Q: The target is a peptidylprolyl isomerase from Metatheria, and its most distinctive feature is a phenylalanine in a pocket lined with other aromatic side chains. What are the two starting chains?

A: The target chain is the longer one.
Target: MGVEIETISPGDGRTFPKKGQTCVVHYTGMLQNGKKFDSSRDRNKPFRFKIGRQEVIKGFEDGTAQMSLGQRAKLTCTPDVAYGATGHPGVIPANATLIFDVELLRSCRSQPDVHKPGPSPPAAGDPASSSLLTWN
The binder is a 70-residue minibinder, and this version is the first reference.
Starting binder: DEEEIYDRLYKKFKKQFKKVLGKDFNETEFEMFFNAGFYYGYYEQKQDEEEIAAVFDENVRILEEKKAAQ

Here is the predicted structure of the unmutated complex.
Amino acid sequence: MGVEIETISPGDGRTFPKKGQTCVVHYTGMLQNGKKFDSSRDRNKPFRFKIGRQEVIKGFEDGTAQMSLGQRAKLTCTPDVAYGATGHPGVIPANATLIFDVELLRSCRSQPDVHKPGPSPPAAGDPASSSLLTWN
Amino acid sequence: DEEEIYDRLYKKFKKQFKKVLGKDFNETEFEMFFNAGFYYGYYEQKQDEEEIAAVFDENVRILEEKKAAQ
């Protein structure tokens, strides 16, 4: 299991993100030594992504999918579900375990005019490569 | 002036990453990647705009190298 989930504050216990839904979260990303490398809270802008589309690192997606609406949790992502051997050069070292403090603010069906997403979903034919987050 | 630096670098590197990745480019994936590098450079490392850009320039070169090897 590549992601470990520890509840900080409970959610409703019944409303879980479904594949294709847009999740709206706040998160703070930290290295194992506690050093912060990102925070949507500090930017004062919730982060949005579609669950099941490989738009975020695997541990973040898998962990968020197990959270219910309103839950705040600590996700511990081993390198195999984070940035792996490549890391994020200049930011996250190779083979780093990452810790995310995530709060699931909403999950809702995709709506064409509510979010202004980038281009199409990730490519289908080659799941093991071609992702910025998992640079194979 | 953080917002101006963010906007300039985001626009610059969105174009560069999109060029390298082509059909594999996903803006949400790029956004998360960019936000981490910008946040870390600007807030944690106290880097200026040129120093932050250099980190992303190197990331683009690494990505180009990996794509060429495929």

Q: Where does the binder meet that phenylalanine?

A: It is the target's F60, with Y27, F47, F49 and F100 nearby. The binder's M32, on its second helix, packs against F47, V56, F60 and F100. Farther along that helix, Y39 and Y40 lie over the target's K35 to D42 stretch, while the third helix reaches T86, P89 and W135. All of this, structures and outcomes alike, is computed by modelling the complex and judging its interface; nothing is measured.

Q: The first round pairs Y39->R with K66->W. Binder Y39, on helix 2, packs on the target's K36, F37, D38, S39 and D42 and hydrogen-bonds to D42. K66, on helix 3, hydrogen-bonds to T86 and packs on W135. Is this variant expected to keep, gain or lose binding?

A: Likely to lose it, by a large margin in the prediction, so the reference stays. The binder can't be placed with confidence, so no new contacts can be read. One plausible reason is that arginine lacks the ring tyrosine lays near F37, though the two substitutions can't be separated.

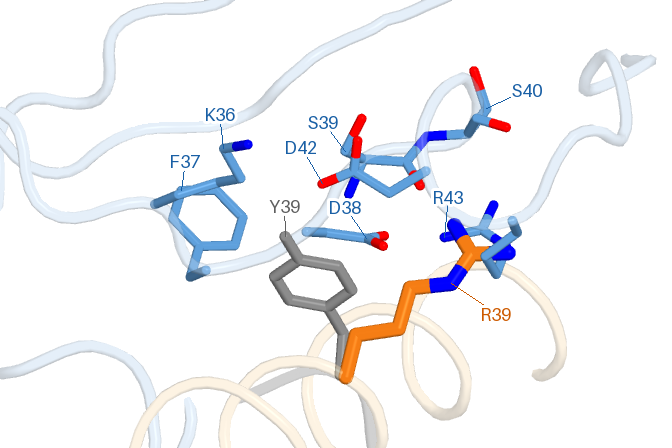
Binder Y39->R laid onto the earlier design's pose, old side chain gray and new one orange, with target residues including F37, D38 and D42 in blue. The close-ups each come from a single predicted structure, whose polar contacts are dashed; only those that persist from model to model count as bonds in the text.

Q: Next, N35->I + Y39->I. N35, also on helix 2, packs on the target's R43; Y39 has the contacts already described. Would you expect this pair to destabilise the complex?

A: Yes, the modelled complex is likely destabilised, and severely. The reference is unchanged. Again the placement is too uncertain to show what the isoleucines touch. Isoleucine also removes the ring near F37, which may matter, but N35->I could share the blame.

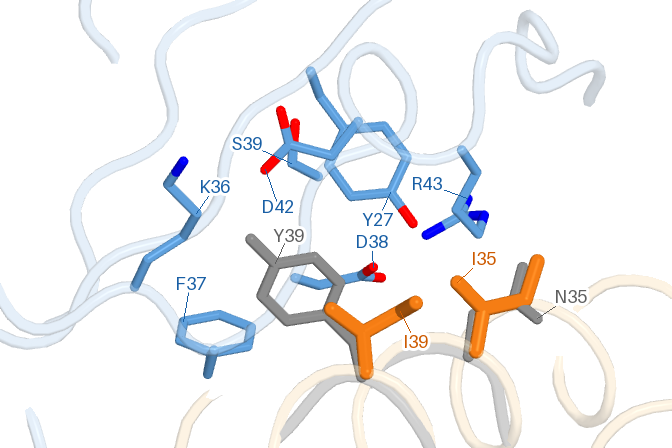
Binder Y39->I and N35->I laid onto the earlier design's pose, with target residues including F37, D42 and R43.

Q: Now a single substitution, E29->Y. E29, on helix 2, hydrogen-bonds to S131 and to the backbone of L133, and packs on L132 and L133. Is the change affinity-enhancing, affinity-reducing or neutral?

A: Affinity-enhancing, by prediction, and Y29 joins the reference. It now packs on the target's E55, V56, I57 and W135, with a backbone-to-backbone hydrogen bond to E55. Binder L21 also gains W135, and M32 gains Y27. A likely reason is that a neutral side chain suits the neighbourhood of acidic E55 better than a negative one.

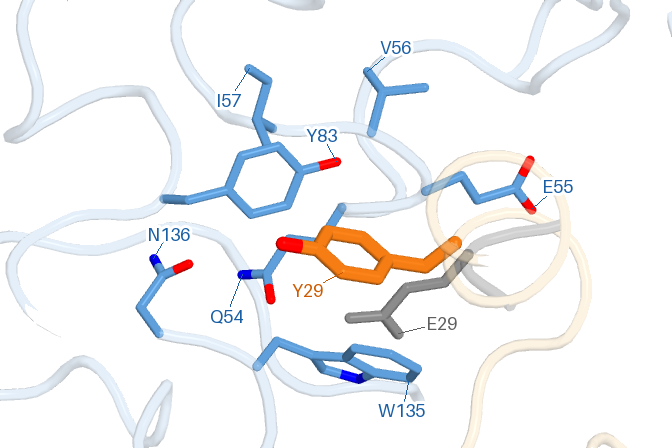
Binder E29->Y, with target residues including E55, V56, I57 and W135.

Q: Take E31->T alone. E31 is on helix 2, where its side chain packs on the target's F47. In what direction, if any, would this move binding?

A: Downward, and far, according to the prediction; E31 stays. T31 makes no lasting contact with the target. Binder Y39 shifts too, picking up R43 but dropping K36, F37 and S39. Threonine is shorter than glutamate, so it probably can't cover F47 as well.

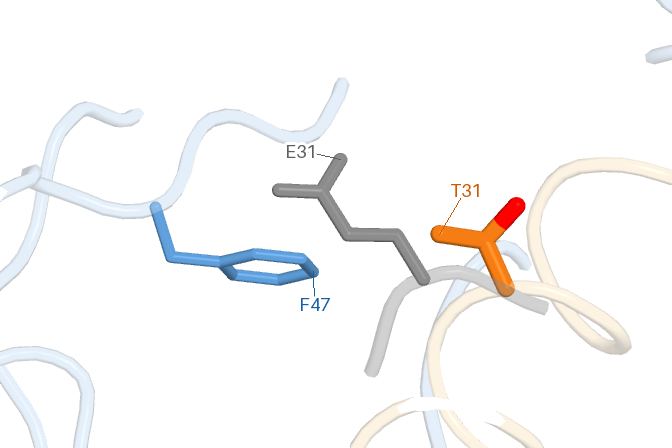
Binder E31->T beside the target's F47.

Q: Then N26->D + K66->L. N26 sits in the loop before helix 2, only lightly touching the target's E55 and W135. K66 hydrogen-bonds to T86 and packs on L133 in the current reference. Does the binder bind better with this pair?

A: No, it is predicted to bind much worse, and the reference holds. The model doesn't settle on a reliable position, so the new contacts are unknown. Leucine can't form a side-chain hydrogen bond to T86, a possible cause, but N26->D changed at the same time.

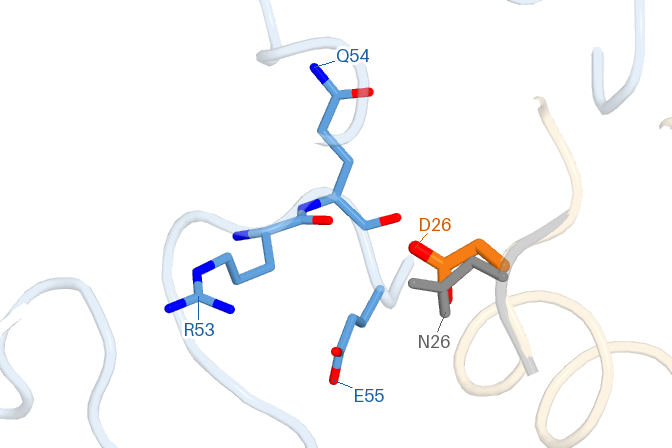
Binder N26->D laid onto the earlier design's pose, near the target's R53, Q54 and E55.

Q: Consider Y29->S + Y40->F. Y29 has the E55, V56, I57 and W135 contacts from its own round. Y40, on helix 2, packs on K35, F37 and V91. Is binding expected to be kept, gained or lost?

A: Likely kept: the prediction is about level with the reference, which is not replaced. S29 hydrogen-bonds to the backbone of E55 and still packs on W135. F40 holds all three of its old contacts and adds a backbone-to-backbone hydrogen bond with F37. Some contacts from L21, M32 and Y39 disappear. Serine is neutral like tyrosine, which may be why position 29 tolerates it, although F40 could be compensating.

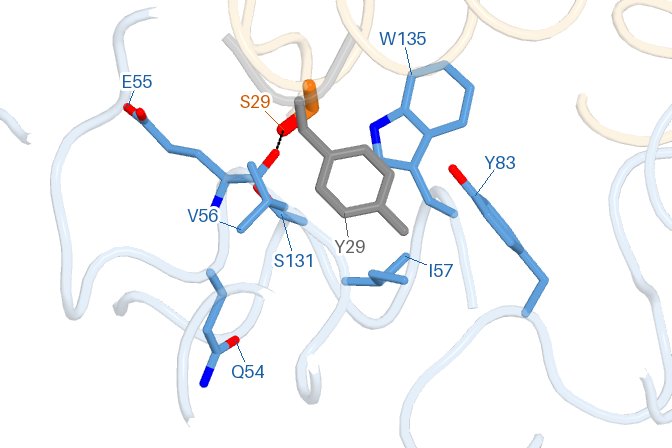
Binder Y29->S, with target residues including E55, V56, I57 and W135.

Q: What about N26->K + N59->M? N26 has its light touch on E55 and W135. N59, on helix 3, packs on P89 and hydrogen-bonds to that residue's backbone. Would this destabilise the complex?

A: Yes, strongly, in the prediction, so neither substitution is kept. K26 does gain a hydrogen bond to the backbone of R53, and M59 packs on H88 and P89. But the whole binder shifts, and T28 loses F47. The new local contacts don't explain so large a drop.

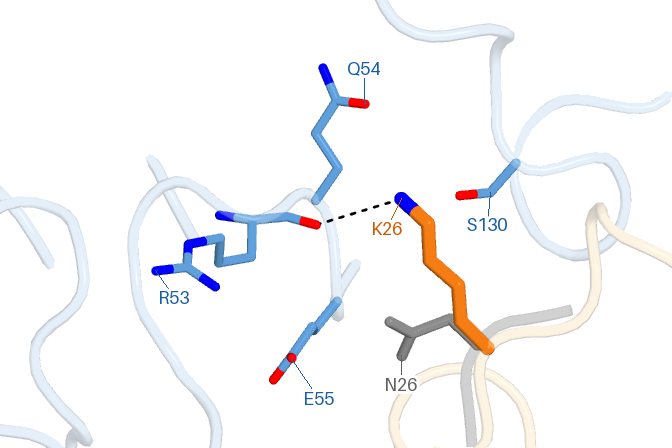
Binder N26->K, with the target's R53, Q54, E55 and S130.

Q: How would you classify F17->L + E44->D? F17, on helix 1, packs on the target's W135. E44, on helix 2, forms a salt bridge with K35.

A: Affinity-reducing, with a large predicted loss; the reference stands. No trustworthy arrangement emerges from which to read contacts. Aspartate keeps the negative charge but is shorter, so it may not reach K35. The loss of F17's ring is an equally open explanation.

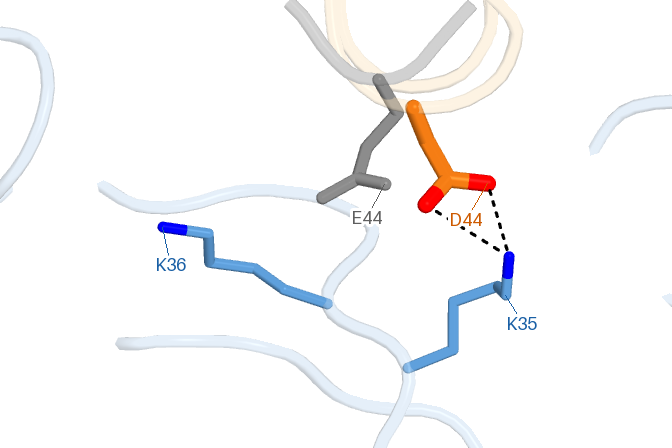
Binder E44->D, with the target's K35 and K36.

Q: The next pair is N35->E + L63->V. N35 packs on the target's R43, and L63, on helix 3, only grazes L133, T134 and W135. Which way would binding move?

A: Downward again, by a wide predicted margin, and both original residues remain. The variant's pose is unclear. The known contacts don't explain this result: a negative glutamate near positive R43 might even have been expected to help.

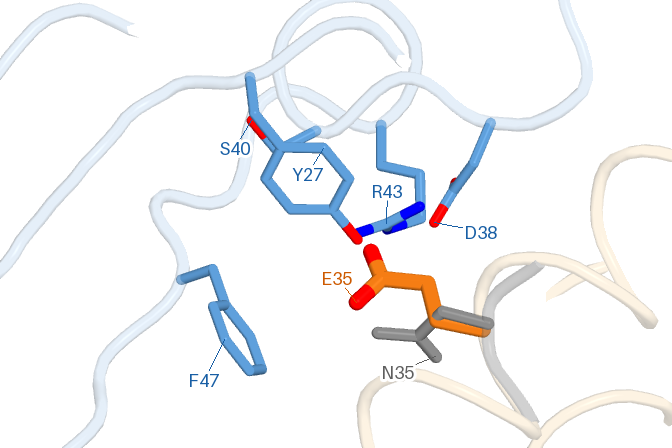
Binder N35->E laid onto the earlier design's pose, with target residues including D38, R43 and F47.

Q: N26->Y comes alone, at the loop position that lightly touches E55 and W135. Does the binder bind better with it?

A: No, much worse by prediction, and N26 is retained. Y26 packs on the target's S130 instead, and M32 loses Y27. Here the loss belongs to a single substitution. Perhaps the large ring is poorly matched to a small, polar serine.

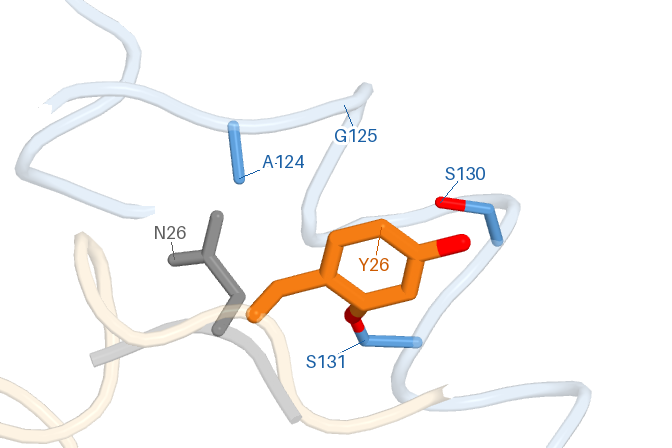
Binder N26->Y in its new pose with the old binder laid onto it, near the target's A124, G125, S130 and S131.

Q: Now M32->F + Y40->V. M32 packs on Y27, F47, V56, F60 and F100, and Y40 on K35, F37 and V91. Should binding be kept, gained or lost?

A: Likely gained: the prediction is better, and both substitutions enter the reference. F32 keeps every contact M32 had and adds I57. V40 keeps F37 and V91 but gives up K35. An aromatic side chain plausibly suits this aromatic pocket, though the pair can't say how much each change contributes.

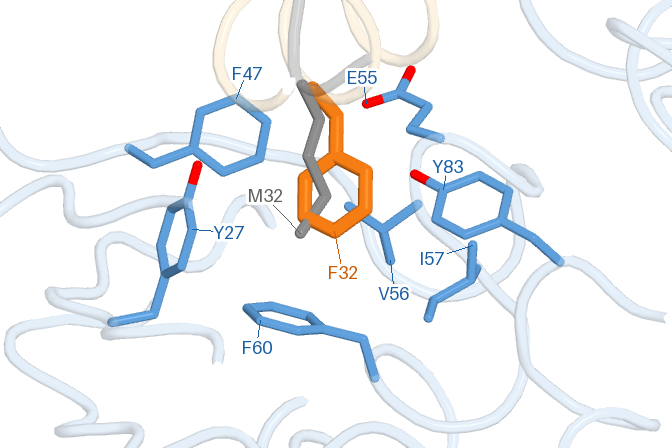
Binder M32->F, with target residues including Y27, F47, I57 and F60.

Q: F32->V + A36->V revisits the pocket. F32 has the contacts just listed; A36, on helix 2, packs on F37 and D38. Would this destabilise the complex?

A: Yes, it is predicted to do so severely, and F32 and A36 stay. The variant can't be positioned reliably. Valine at 32 is smaller and not aromatic, so it probably fills the pocket less well, but the change at 36 is tangled up in the result.

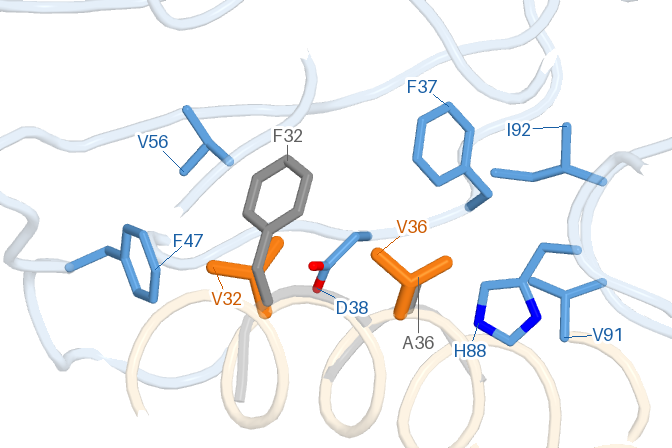
Binder F32->V and A36->V laid onto the earlier design's pose, with target residues including F37, F47, V56 and V91.

Q: Classify A36->L + N59->T. A36 packs on F37 and D38; N59 packs on P89 and hydrogen-bonds to its backbone.

A: Affinity-reducing, and heavily so in the prediction. The reference is untouched, and the new contacts can't be resolved. Leucine is much bulkier than alanine and may crowd the surface near F37, though N59->T could also contribute.

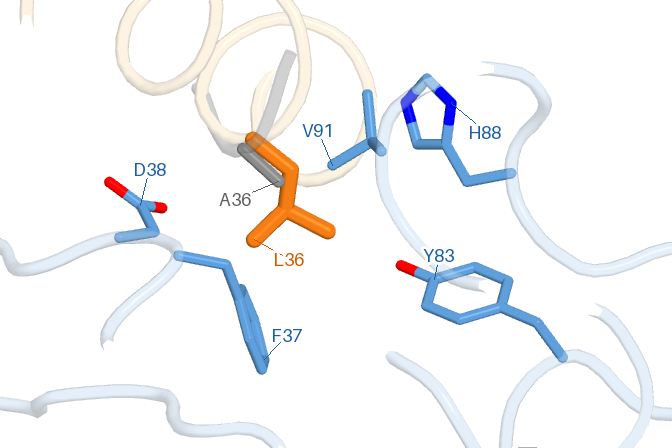
Binder A36->L, with target residues including F37, D38, H88 and V91.

Q: D24->K + G37->A involves quieter positions. D24, in the loop before helix 2, has no steady contact, and G37, on helix 2, just brushes H88 and V91. In what direction would binding move?

A: Downward, with a large predicted loss, so both are rejected. No dependable pose is available. With so little contact at either position beforehand, the interface offers no clear reason.

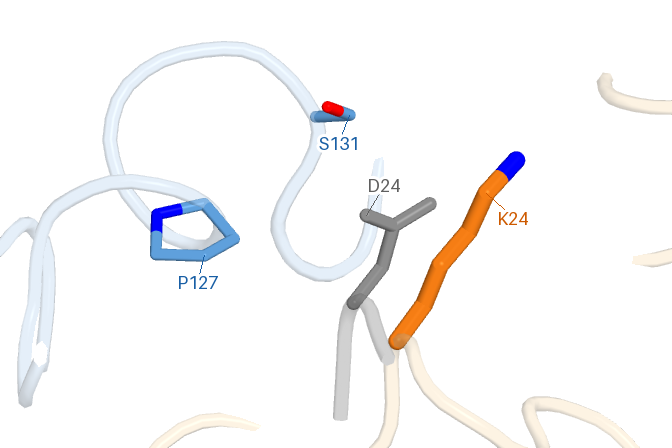
Binder D24->K laid onto the earlier design's pose, near the target's P127 and S131.

Q: Does E31->I + N35->W make the binder bind better? E31 packs on F47 and N35 on R43.

A: No, the modelled binding is far worse, and the reference keeps both residues. Their replacements can't be located with confidence. Isoleucine, like threonine before it, is shorter than glutamate, which may weaken cover over F47; tryptophan's share is unknown.

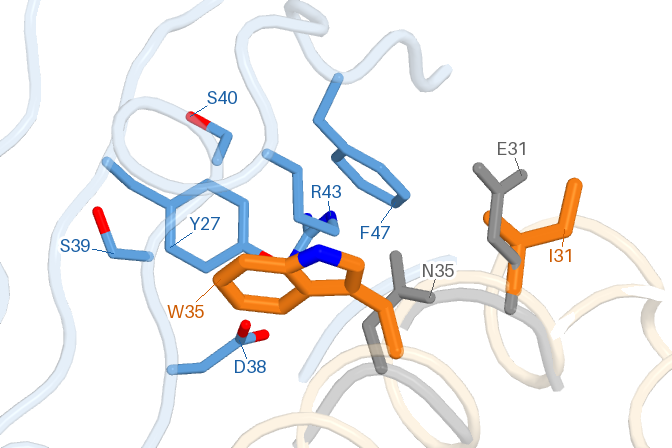
Binder N35->W and E31->I laid onto the earlier design's pose, with target residues including D38, R43 and F47.

Q: Next is Y29->M + Y43->R. Y29 now packs on E55, V56, I57, L132 and L133 and keeps its backbone bond with E55. Y43, near the end of helix 2, barely reaches D42. Is binding kept, gained or lost?

A: Likely gained, by prediction, and both become part of the reference. M29 packs on just E55 and L133. The binder's R43 packs on D42 and hydrogen-bonds to its backbone. N26 gains a hydrogen bond to E55, while N59 loses its bond to P89. Positive arginine probably suits acidic D42, but the two substitutions were not tested apart.

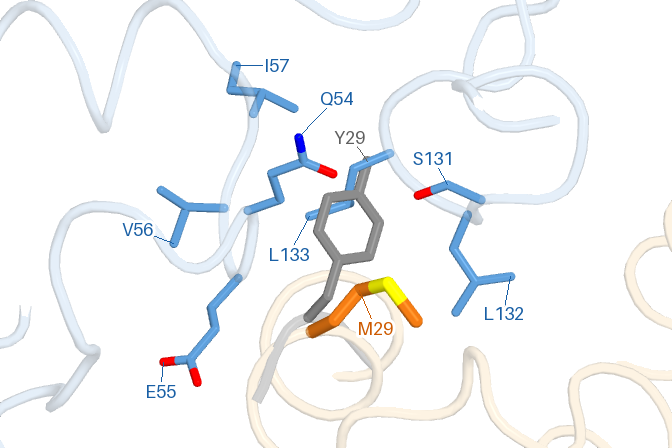
Binder Y29->M, with target residues including E55, V56, L132 and L133.

Q: And M29->Y + A36->V? M29 packs on E55 and L133, and A36 on F37. Would this pair destabilise the complex?

A: Yes, the prediction shows a large loss, and the reference remains. Y29 packs on E55 and V56, and V36 on F37, H88 and I92. Meanwhile N35 loses the target's R43, and Y39 loses K36 and F37. Valine's extra bulk may disturb these neighbours, but the reversal at 29 prevents a firm assignment.

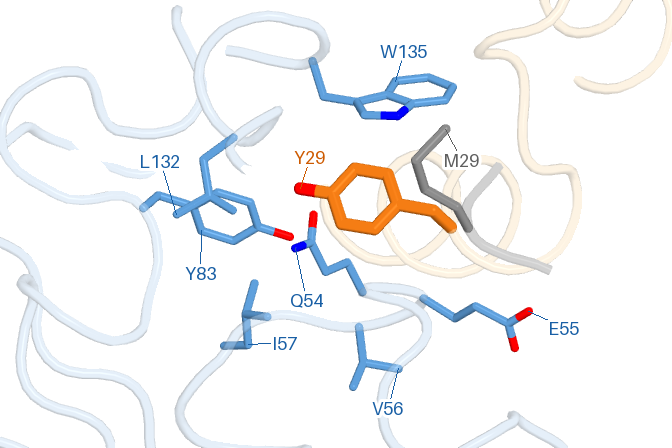
Binder M29->Y, with target residues including E55, V56, L132 and W135.

Q: Which design is the overall best, then?

A: The reference from the Y29->M + Y43->R round. It differs from the starting binder by E29->M, M32->F, Y40->V and Y43->R, and is predicted to be far better than that start.
Best binder: DEEEIYDRLYKKFKKQFKKVLGKDFNETMFEFFFNAGFYVGYREQKQDEEEIAAVFDENVRILEEKKAAQ

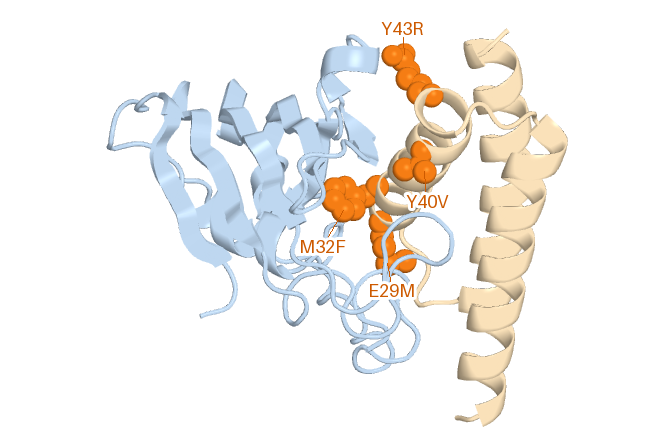
The whole final complex, target pale blue and binder pale orange, with the side chains that differ from the start as orange spheres.

Q: What does this target want from a binder?

A: The predictions favor a second helix that carries most of the interface. At 32, they favor an aromatic side chain for the pocket around F60; valine fares badly there, though only in company. At 29, a neutral residue near E55 looks better than glutamate: tyrosine wins alone, serine roughly matches it in a pair, and methionine arrives in a winning pair.

Along the K35 to D42 stretch, the favored pattern is tyrosine at 39, for F37 and D42, and a compact nonpolar valine at 40. Arginine at 43 can engage D42. The gains at 40 and 43 came in pairs, so their separate value is uncertain.

Glutamate at 31 is best left over F47, since threonine fails alone. Asparagine at 26 is also worth keeping: tyrosine fails alone, and aspartate and lysine fail in pairs. Lysine at 66 is favored for its bond to T86, as tryptophan and leucine both accompany large losses.

Avoid enlarging alanine 36, and be wary of replacing asparagine 35. Every such variant is predicted to be much worse, though always alongside another change. The evidence at 17, 24, 37, 44, 59 and 63 is thinner still: each was changed only in losing pairs, so caution is all it supports.